# A nanobody against the putative toxin RelE1

The nanobody covers a patch of RelE1, a putative toxin from Euryarchaeota, where strands, loops and a short helical turn bring acidic and hydrophobic side chains together.

Target sequence: MKFNVEIHKRVLKDLKDLPPSNLKKFKELIETLKTNPIPKEKFDIKRLKGSDEVYRVRIGKFRVQYVVLWDDRIIIIRKISRREGAYKNP

Starting nanobody: EVQLLESGGGLVQAGDSLRLSCAASGRTSSIFRMGWFRQAPGKEREFVAAIRLDNGRTYYADSVKGRFTISRDNAKNTVYLQMNSLKPEDTAIYYCAAATRLTAGRVSNPGSYAYWGQGTQVTVSS

Co-folded model of the target and the binder:
Amino acid sequence: MKFNVEIHKRVLKDLKDLPPSNLKKFKELIETLKTNPIPKEKFDIKRLKGSDEVYRVRIGKFRVQYVVLWDDRIIIIRKISRREGAYKNP
Amino acid sequence: EVQLLESGGGLVQAGDSLRLSCAASGRTSSIFRMGWFRQAPGKEREFVAAIRLDNGRTYYADSVKGRFTISRDNAKNTVYLQMNSLKPEDTAIYYCAAATRLTAGRVSNPGSYAYWGQGTQVTVSS
């Protein structure tokens, strides 16, 4: 079973800020999601909103949020954020 | 933003047909999927039908398959719900809904839809 993984354009912009090791892990996530929409064995994943549609993955100091469009076999990487407190202005 | 306007509801007898329309206005280019939900008194809002605006793929609840047909007119930013062989159980307020790619999830989940119309009443008498 295959999924089409799309990256929202604002996330593409944010990818430029990731350290190389985090970017490598992110690319691994993208490839894995194509065949496994919830790869718990390889990634630190939290389900959001109490549903099977929205997930958050920790990659280093960053959190990657994606949504699964189950009926369409589409996954959209919609947000990258820093963990709370990291590199925020005091 | 997106505004949705339903029309075509009414009172009919069992076995009759009705056609609902939903016209979208505003930032319609952001819409990925449009559909219909319905809510009968004392019940939760339930999925009826949806159509993807990019490729025309359709989705139906099991209870309406073979009787209802959803279609689109992209030039008018309008979707239609043709309801044939109506039953008293189809009595409800019918709501038009629109989803963007960022809000989308399962087609049957109301939470996947960012925009909603005010609804149109359909009443089917015995």

Every structure and binding verdict here comes from computation, not experiment. Numbering runs sequentially along each chain, without an antibody scheme. Mutations are always in the binder, and each variant is built on and compared with the working design, the best so far.

## V107->G and N109->R

Q: In CDR3, V107 rests against target D71 and hydrogen-bonds to it through the backbone, while N109 hydrogen-bonds to target E53. Do V107->G and N109->R hurt predicted binding?

A: Yes, they hurt it. The variant cannot be placed reliably on the target, and the pair alone does not show which mutation is responsible.

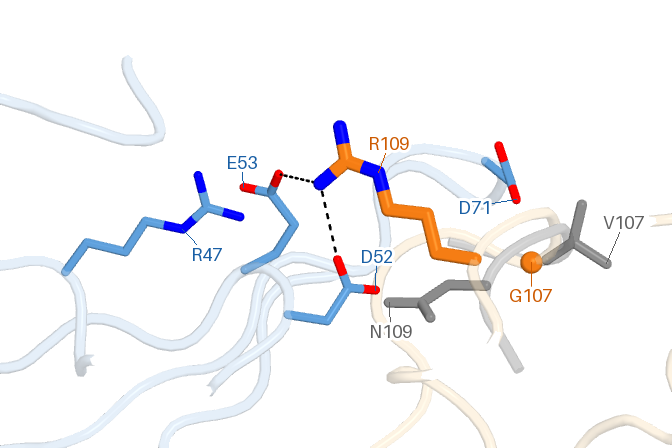
V107->G and N109->R near target R47, D52, E53 and D71, with old side chains gray, new ones orange and target residues blue. These views use one predicted model apiece and draw its polar contacts as dashes; some don't hold up in repeat predictions, and the text doesn't count them.

## V107->G

Q: Could V107->G alone, at the contact with target D71, weaken the interaction?

A: Yes, it likely weakens it greatly, and the binding geometry is uncertain. Glycine can still form backbone hydrogen bonds, so the loss probably reflects valine's packing or its restraint on the loop.

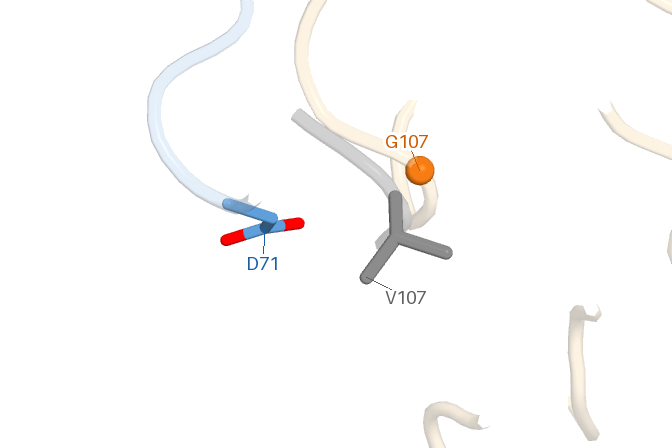
V107->G beside target D71.

## F32->V and G105->A

Q: F32 in CDR1 leans on target L69, and G105 in CDR3 grazes target E53, V68, L69 and D71. Do F32->V and G105->A make the binder stick better?

A: No, predicted binding is much worse, with no dependable placement. Valine may fall short of L69, or alanine may crowd a tight turn.

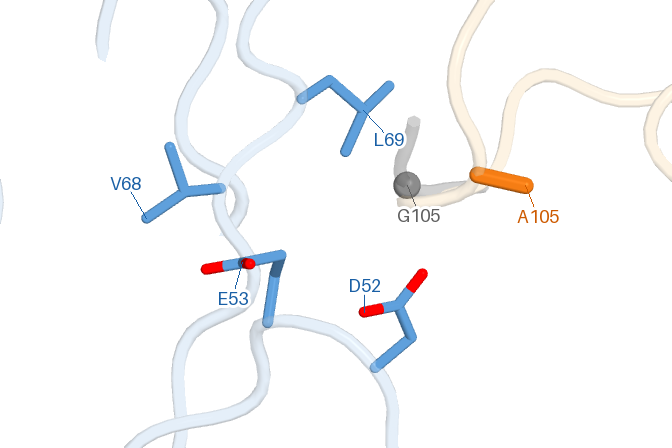
G105->A among target D52, E53, V68 and L69.

## S112->G

Q: S112 in CDR3 brushes target E53. Is S112->G predicted to improve on the working design?

A: Yes, it is an improvement and is carried forward. G112 only skims target D52, but its neighbors rearrange. Binder G105 gains a backbone hydrogen bond to D52, while binder R106 moves its salt bridge from D52 to E53 and its backbone hydrogen bond from E53 to D52. The gain may come from this new fit against the acidic loop.

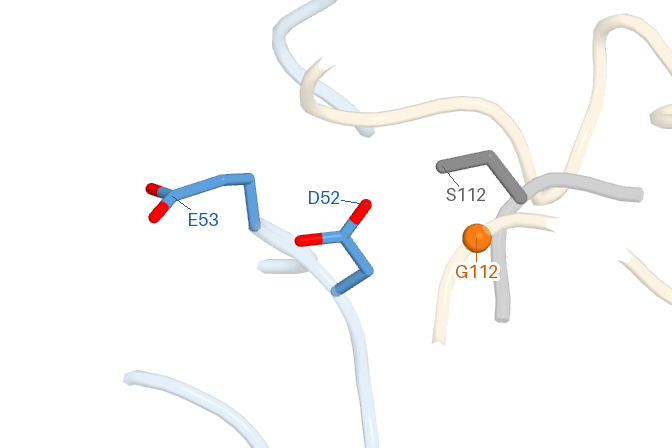
S112->G near target D52 and E53.

## L102->F

Q: L102 in CDR3 lies against target H8 and makes a backbone hydrogen bond to target R78. Imagine a version differing only by L102->F. How would its affinity compare?

A: Its predicted affinity is far lower, and no clear binding arrangement emerges. The larger, rigid ring may not fit where leucine does.

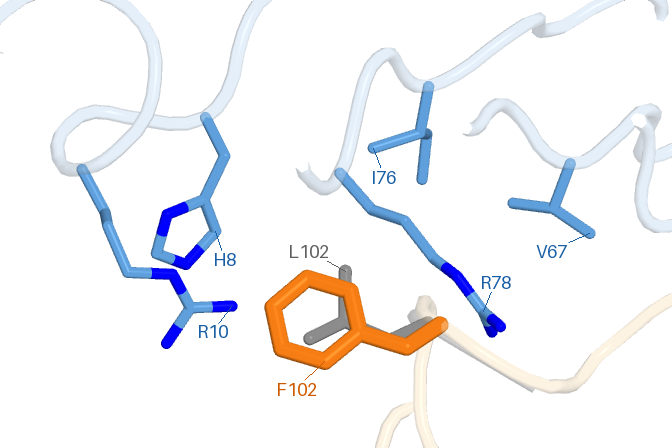
L102->F among target H8, R10, V67, I76 and R78.

## T103->N

Q: T103 in CDR3 lightly touches target D52 and R78. Does T103->N hurt predicted binding?

A: No, it helps, and joins the working design. N103 only grazes R78, and binder G105 loses its backbone hydrogen bond to D52. An amide is a plausible partner for arginine, but these contacts do not explain the gain.

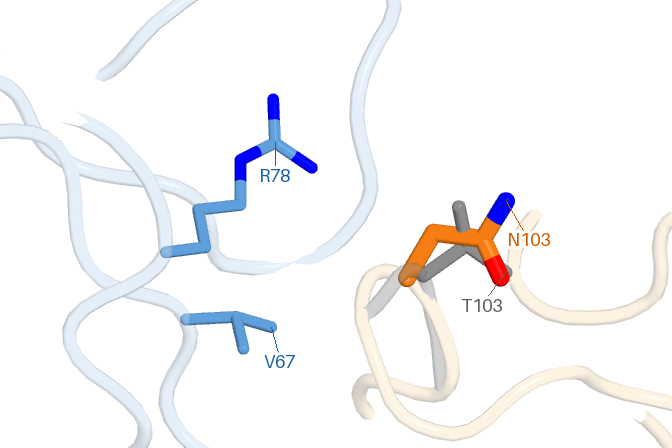
T103->N near target V67 and R78.

## F32->R and N109->Q

Q: F32 covers target L69, and N109 now sits against target D52 and hydrogen-bonds to it. Could F32->R with N109->Q weaken the interaction?

A: Yes, the pair likely weakens it sharply, leaving the docking uncertain. A charge may suit L69 poorly, or the longer glutamine may overshoot D52.

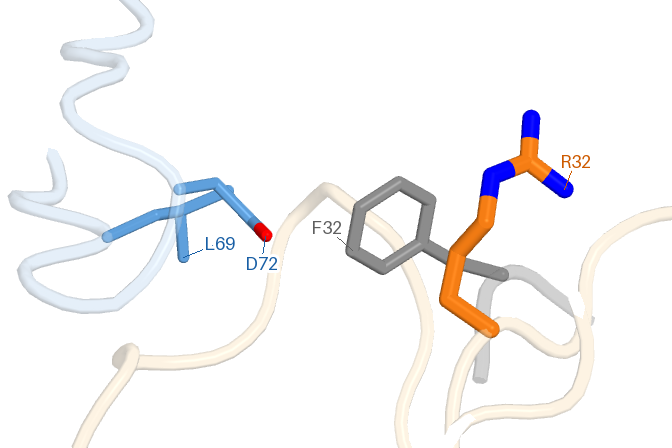
F32->R near target L69 and D72.

## R52->N

Q: Binder R52, in CDR2, presses against target D72 in the helical turn and forms a salt bridge with it. Does R52->N make the binder stick better?

A: No, predicted binding is much worse, and the complex has no trustworthy geometry. Short, neutral asparagine presumably cannot replace arginine's reach and charge.

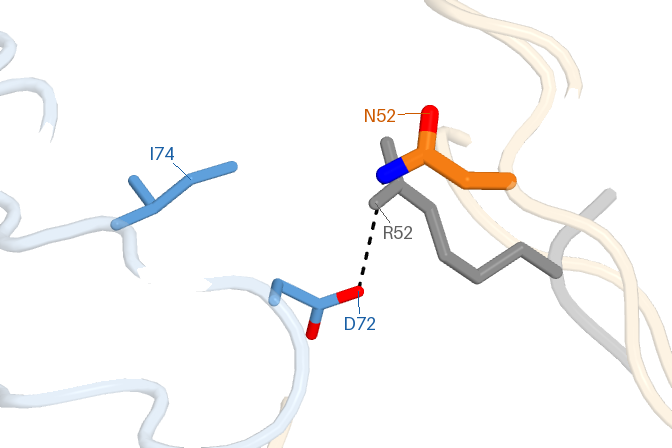
R52->N near target D72 and I74.

## R52->K

Q: At the same salt bridge with target D72, is R52->K predicted to be an improvement?

A: No, it is a large step backward. K52 keeps both the packing and the salt bridge, yet binder R57 loses its own bridge to D72, and binder L102 loses its packing against target R78. Charge alone seems insufficient: arginine's flat guanidinium group may help organize the surrounding contacts.

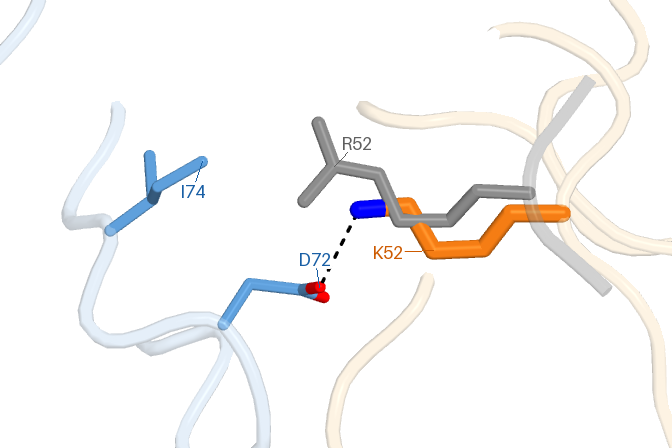
R52->K near target D72 and I74.

## R57->A

Q: R57 in CDR2 hydrogen-bonds to the backbone of target D71 and forms a salt bridge with D72. How would affinity compare with R57->A?

A: Predicted affinity is lower. A57 has no lasting contact with the target. Binder Y59 newly settles against D71, but apparently cannot make up for the lost polar bonds.

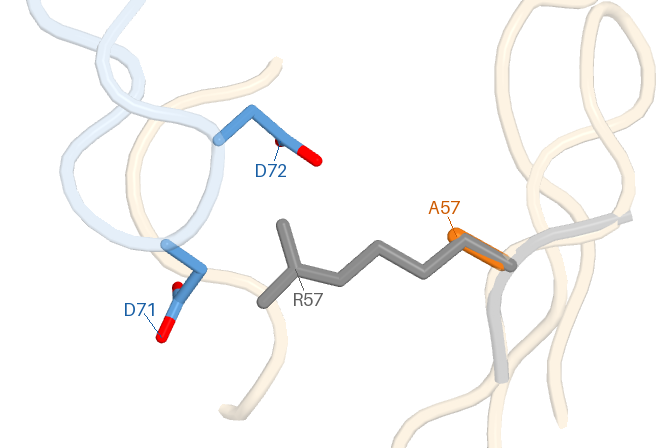
R57->A near target D71 and D72.

## R57->L

Q: Does R57->L, at those same bonds to target D71 and D72, hurt predicted binding?

A: Yes, it does. L57 makes only glancing contact with D72. Together with the alanine result, this suggests that the acidic turn needs a charged hydrogen-bond donor here, which hydrophobic bulk cannot replace.

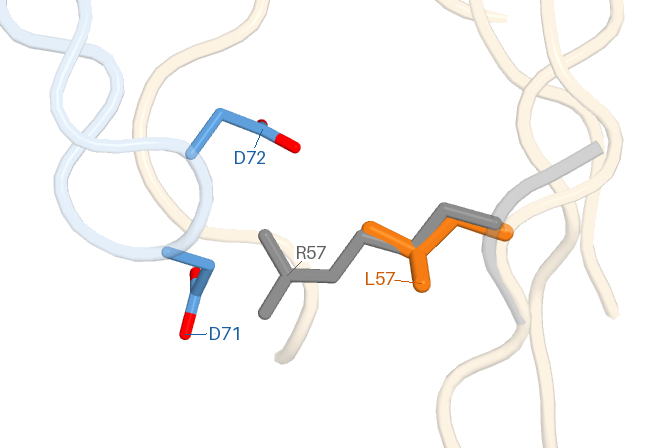
R57->L near target D71 and D72.

## R52->Y and G112->H

Q: Binder R52 pairs with target D72, while G112 skims target D52. Could R52->Y with G112->H weaken the interaction?

A: Yes, they likely weaken it severely, and no reliable placement is found. Losing the arginine fits the other results at position 52, though histidine may also contribute.

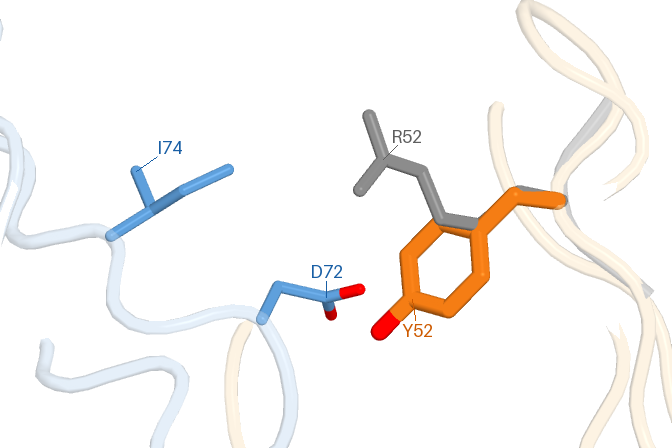
R52->Y, overlaid on the working design's pose, near target D72 and I74.

## T100->E and G112->S

Q: In CDR3, T100 has no persistent target contact and G112 skims target D52. Do T100->E and G112->S make the binder stick better?

A: Yes, predicted binding improves, and both are carried forward. E100 also stays clear of the target, while the restored serine now nestles against D52. That contact may help, or E100 may influence the loop indirectly. Since removing this serine helped earlier, its value may depend on its neighbors.

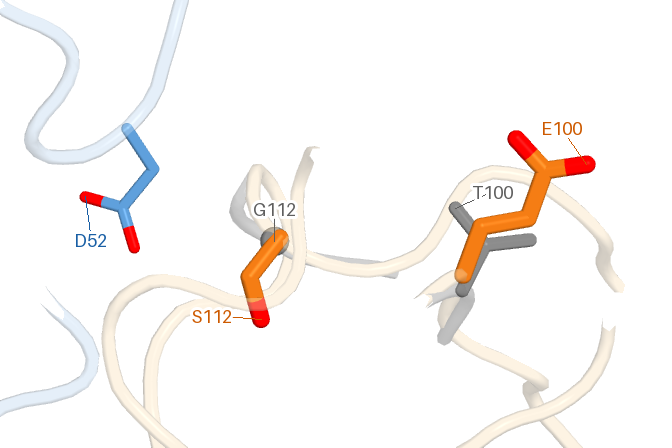
T100->E and G112->S with target D52.

## R101->E and R106->Y

Q: In CDR3, R101 forms a salt bridge with target E6 and lies along target I76. R106 bridges to target E53, rests on W70 and makes a backbone hydrogen bond to D52. Is R101->E with R106->Y predicted to be an improvement?

A: No, it is a major setback, with no convincing bound arrangement. Neither replacement can keep its salt bridge, and E101 would probably repel E6, but their separate costs are unknown.

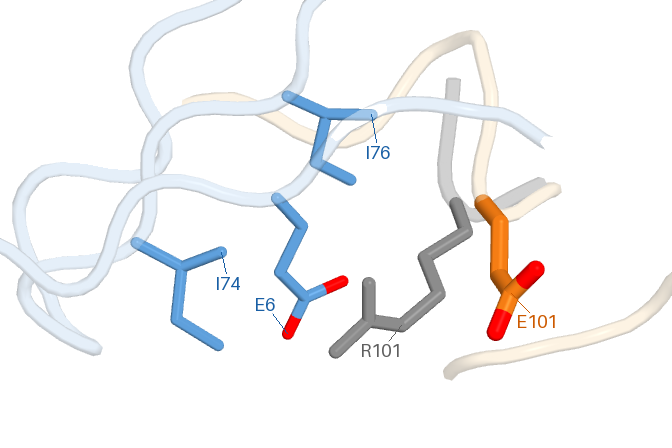
R101->E, overlaid on the working design's pose, near target E6, I74 and I76.

## R101->Y

Q: Imagine only R101->Y, at the contacts with target E6 and I76. How would affinity compare?

A: Predicted affinity is far lower. Y101 still lies on I76 and hydrogen-bonds to E6, but the salt bridge is gone, and binder L102 loses its packing against I76. A neutral hydroxyl seems a poor substitute for the charge, and the ring may disturb its neighbor.

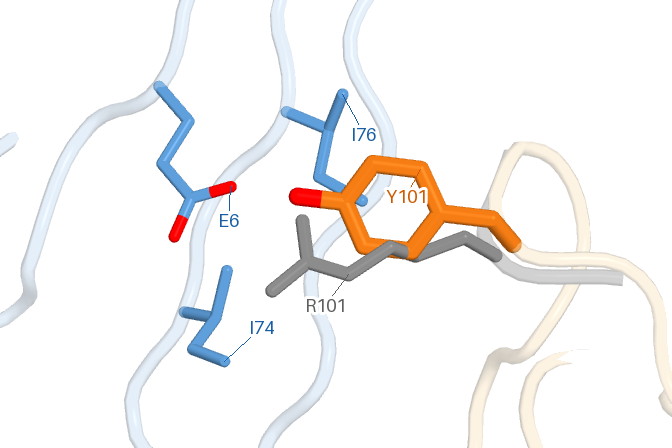
R101->Y near target E6, I74 and I76.

## R57->Y and R101->Y

Q: R57 bonds to target D71 and D72, and R101 contacts target E6 and I76. Do R57->Y and R101->Y together hurt predicted binding?

A: Yes, badly, and the binder's position is uncertain. R101->Y is already costly alone, so the effect of Y57 cannot be judged.

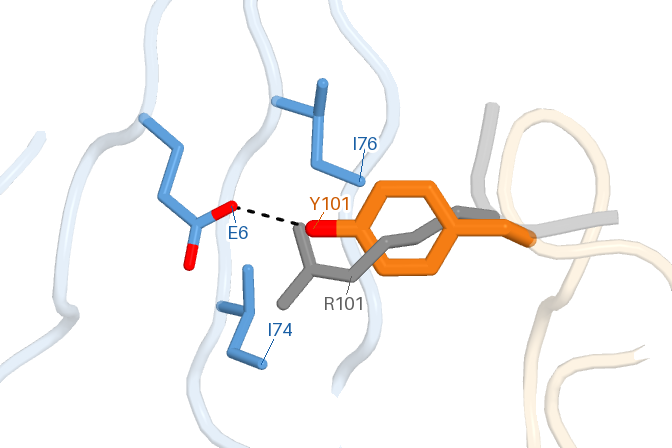
R101->Y from the double variant, near target E6, I74 and I76.

## L102->Q

Q: L102 now fits against target H8, I76 and R78, with a backbone hydrogen bond to R78. Could L102->Q weaken the interaction?

A: Yes, it likely does. Q102 keeps its contacts with R78 but loses H8 and I76. Given the phenylalanine result, this spot appears to prefer leucine's shape as well as its hydrophobicity.

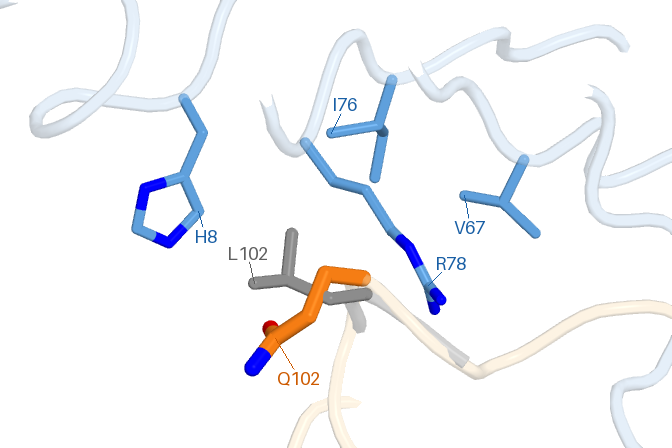
L102->Q among target H8, V67, I76 and R78.

## R57->K and R106->E

Q: R57 engages target D71 and D72, and R106 engages target D52, E53 and W70. Do R57->K and R106->E make the binder stick better?

A: No, predicted binding is much worse, and the docking is unresolved. E106 would put a negative charge beside an acidic loop, a plausible cause, although K57 may share the blame.

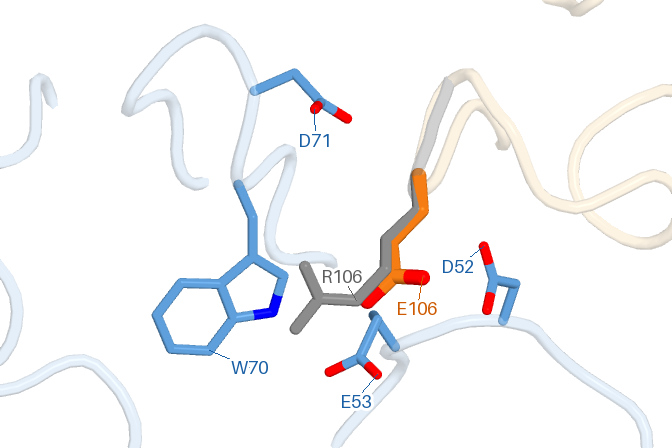
R106->E, overlaid on the working design's pose, near target D52, E53, W70 and D71.

## A104->S

Q: A104 in CDR3 sits against target L69. Is A104->S predicted to be an improvement?

A: No, it is a step backward. S104 only brushes L69, probably because a hydroxyl suits this hydrophobic contact less well than a plain methyl group.

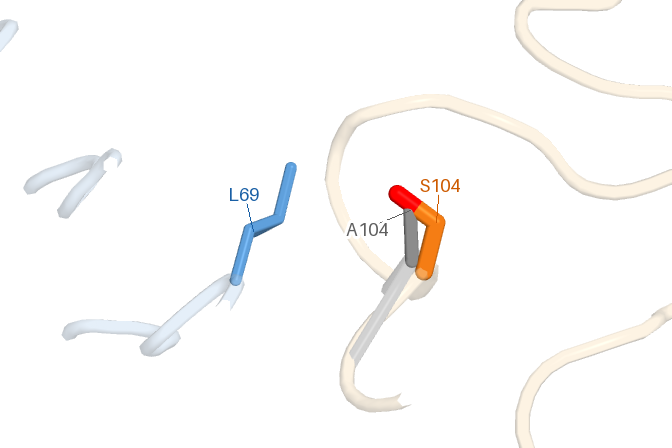
A104->S beside target L69.

## What RelE1 wants from a binder

The best design comes from the T100->E and G112->S variant. With serine restored at 112, it differs from the start only by T100->E and T103->N. Its predicted binding is far better than the start's, and its modelled interface is moderately confident.

Final nanobody: EVQLLESGGGLVQAGDSLRLSCAASGRTSSIFRMGWFRQAPGKEREFVAAIRLDNGRTYYADSVKGRFTISRDNAKNTVYLQMNSLKPEDTAIYYCAAAERLNAGRVSNPGSYAYWGQGTQVTVSS

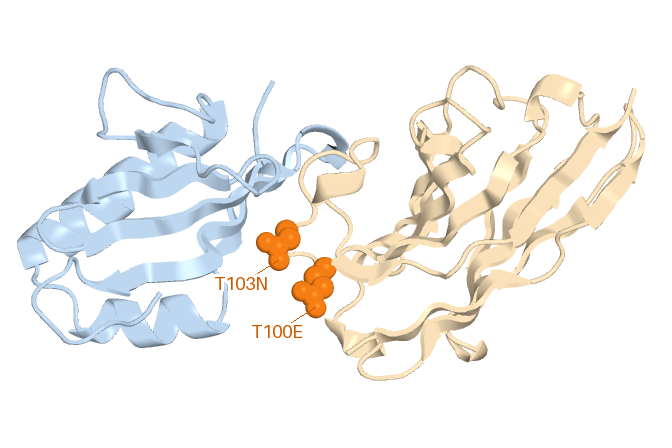
The final complex, with the target pale blue, the binder pale orange and side chains that differ from the start as orange spheres.

The predictions favor arginines facing the target's acids: binder R52 and R57 at D72, R101 at E6 and, on evidence from paired mutations only, R106 at E53. Binder Y59 adds a hydrogen bond to D72.

They also favor well-fitted hydrophobic side chains: binder L102 against target H8, I76 and R78, A104 on L69, and V107 against D71. Binder F32 covers L69 too, though it is never changed alone. Small polar residues complete the final model, with binder N103 hydrogen-bonding to target R78, and N109 and S112 meeting target D52.

The predictions argue against neutralizing or reversing those arginine charges, using lysine at 52, placing an aromatic ring at 102, making 102 or 104 polar, or trimming 107 to glycine. The modelled gains come instead from CDR3 positions that start with little or no target contact.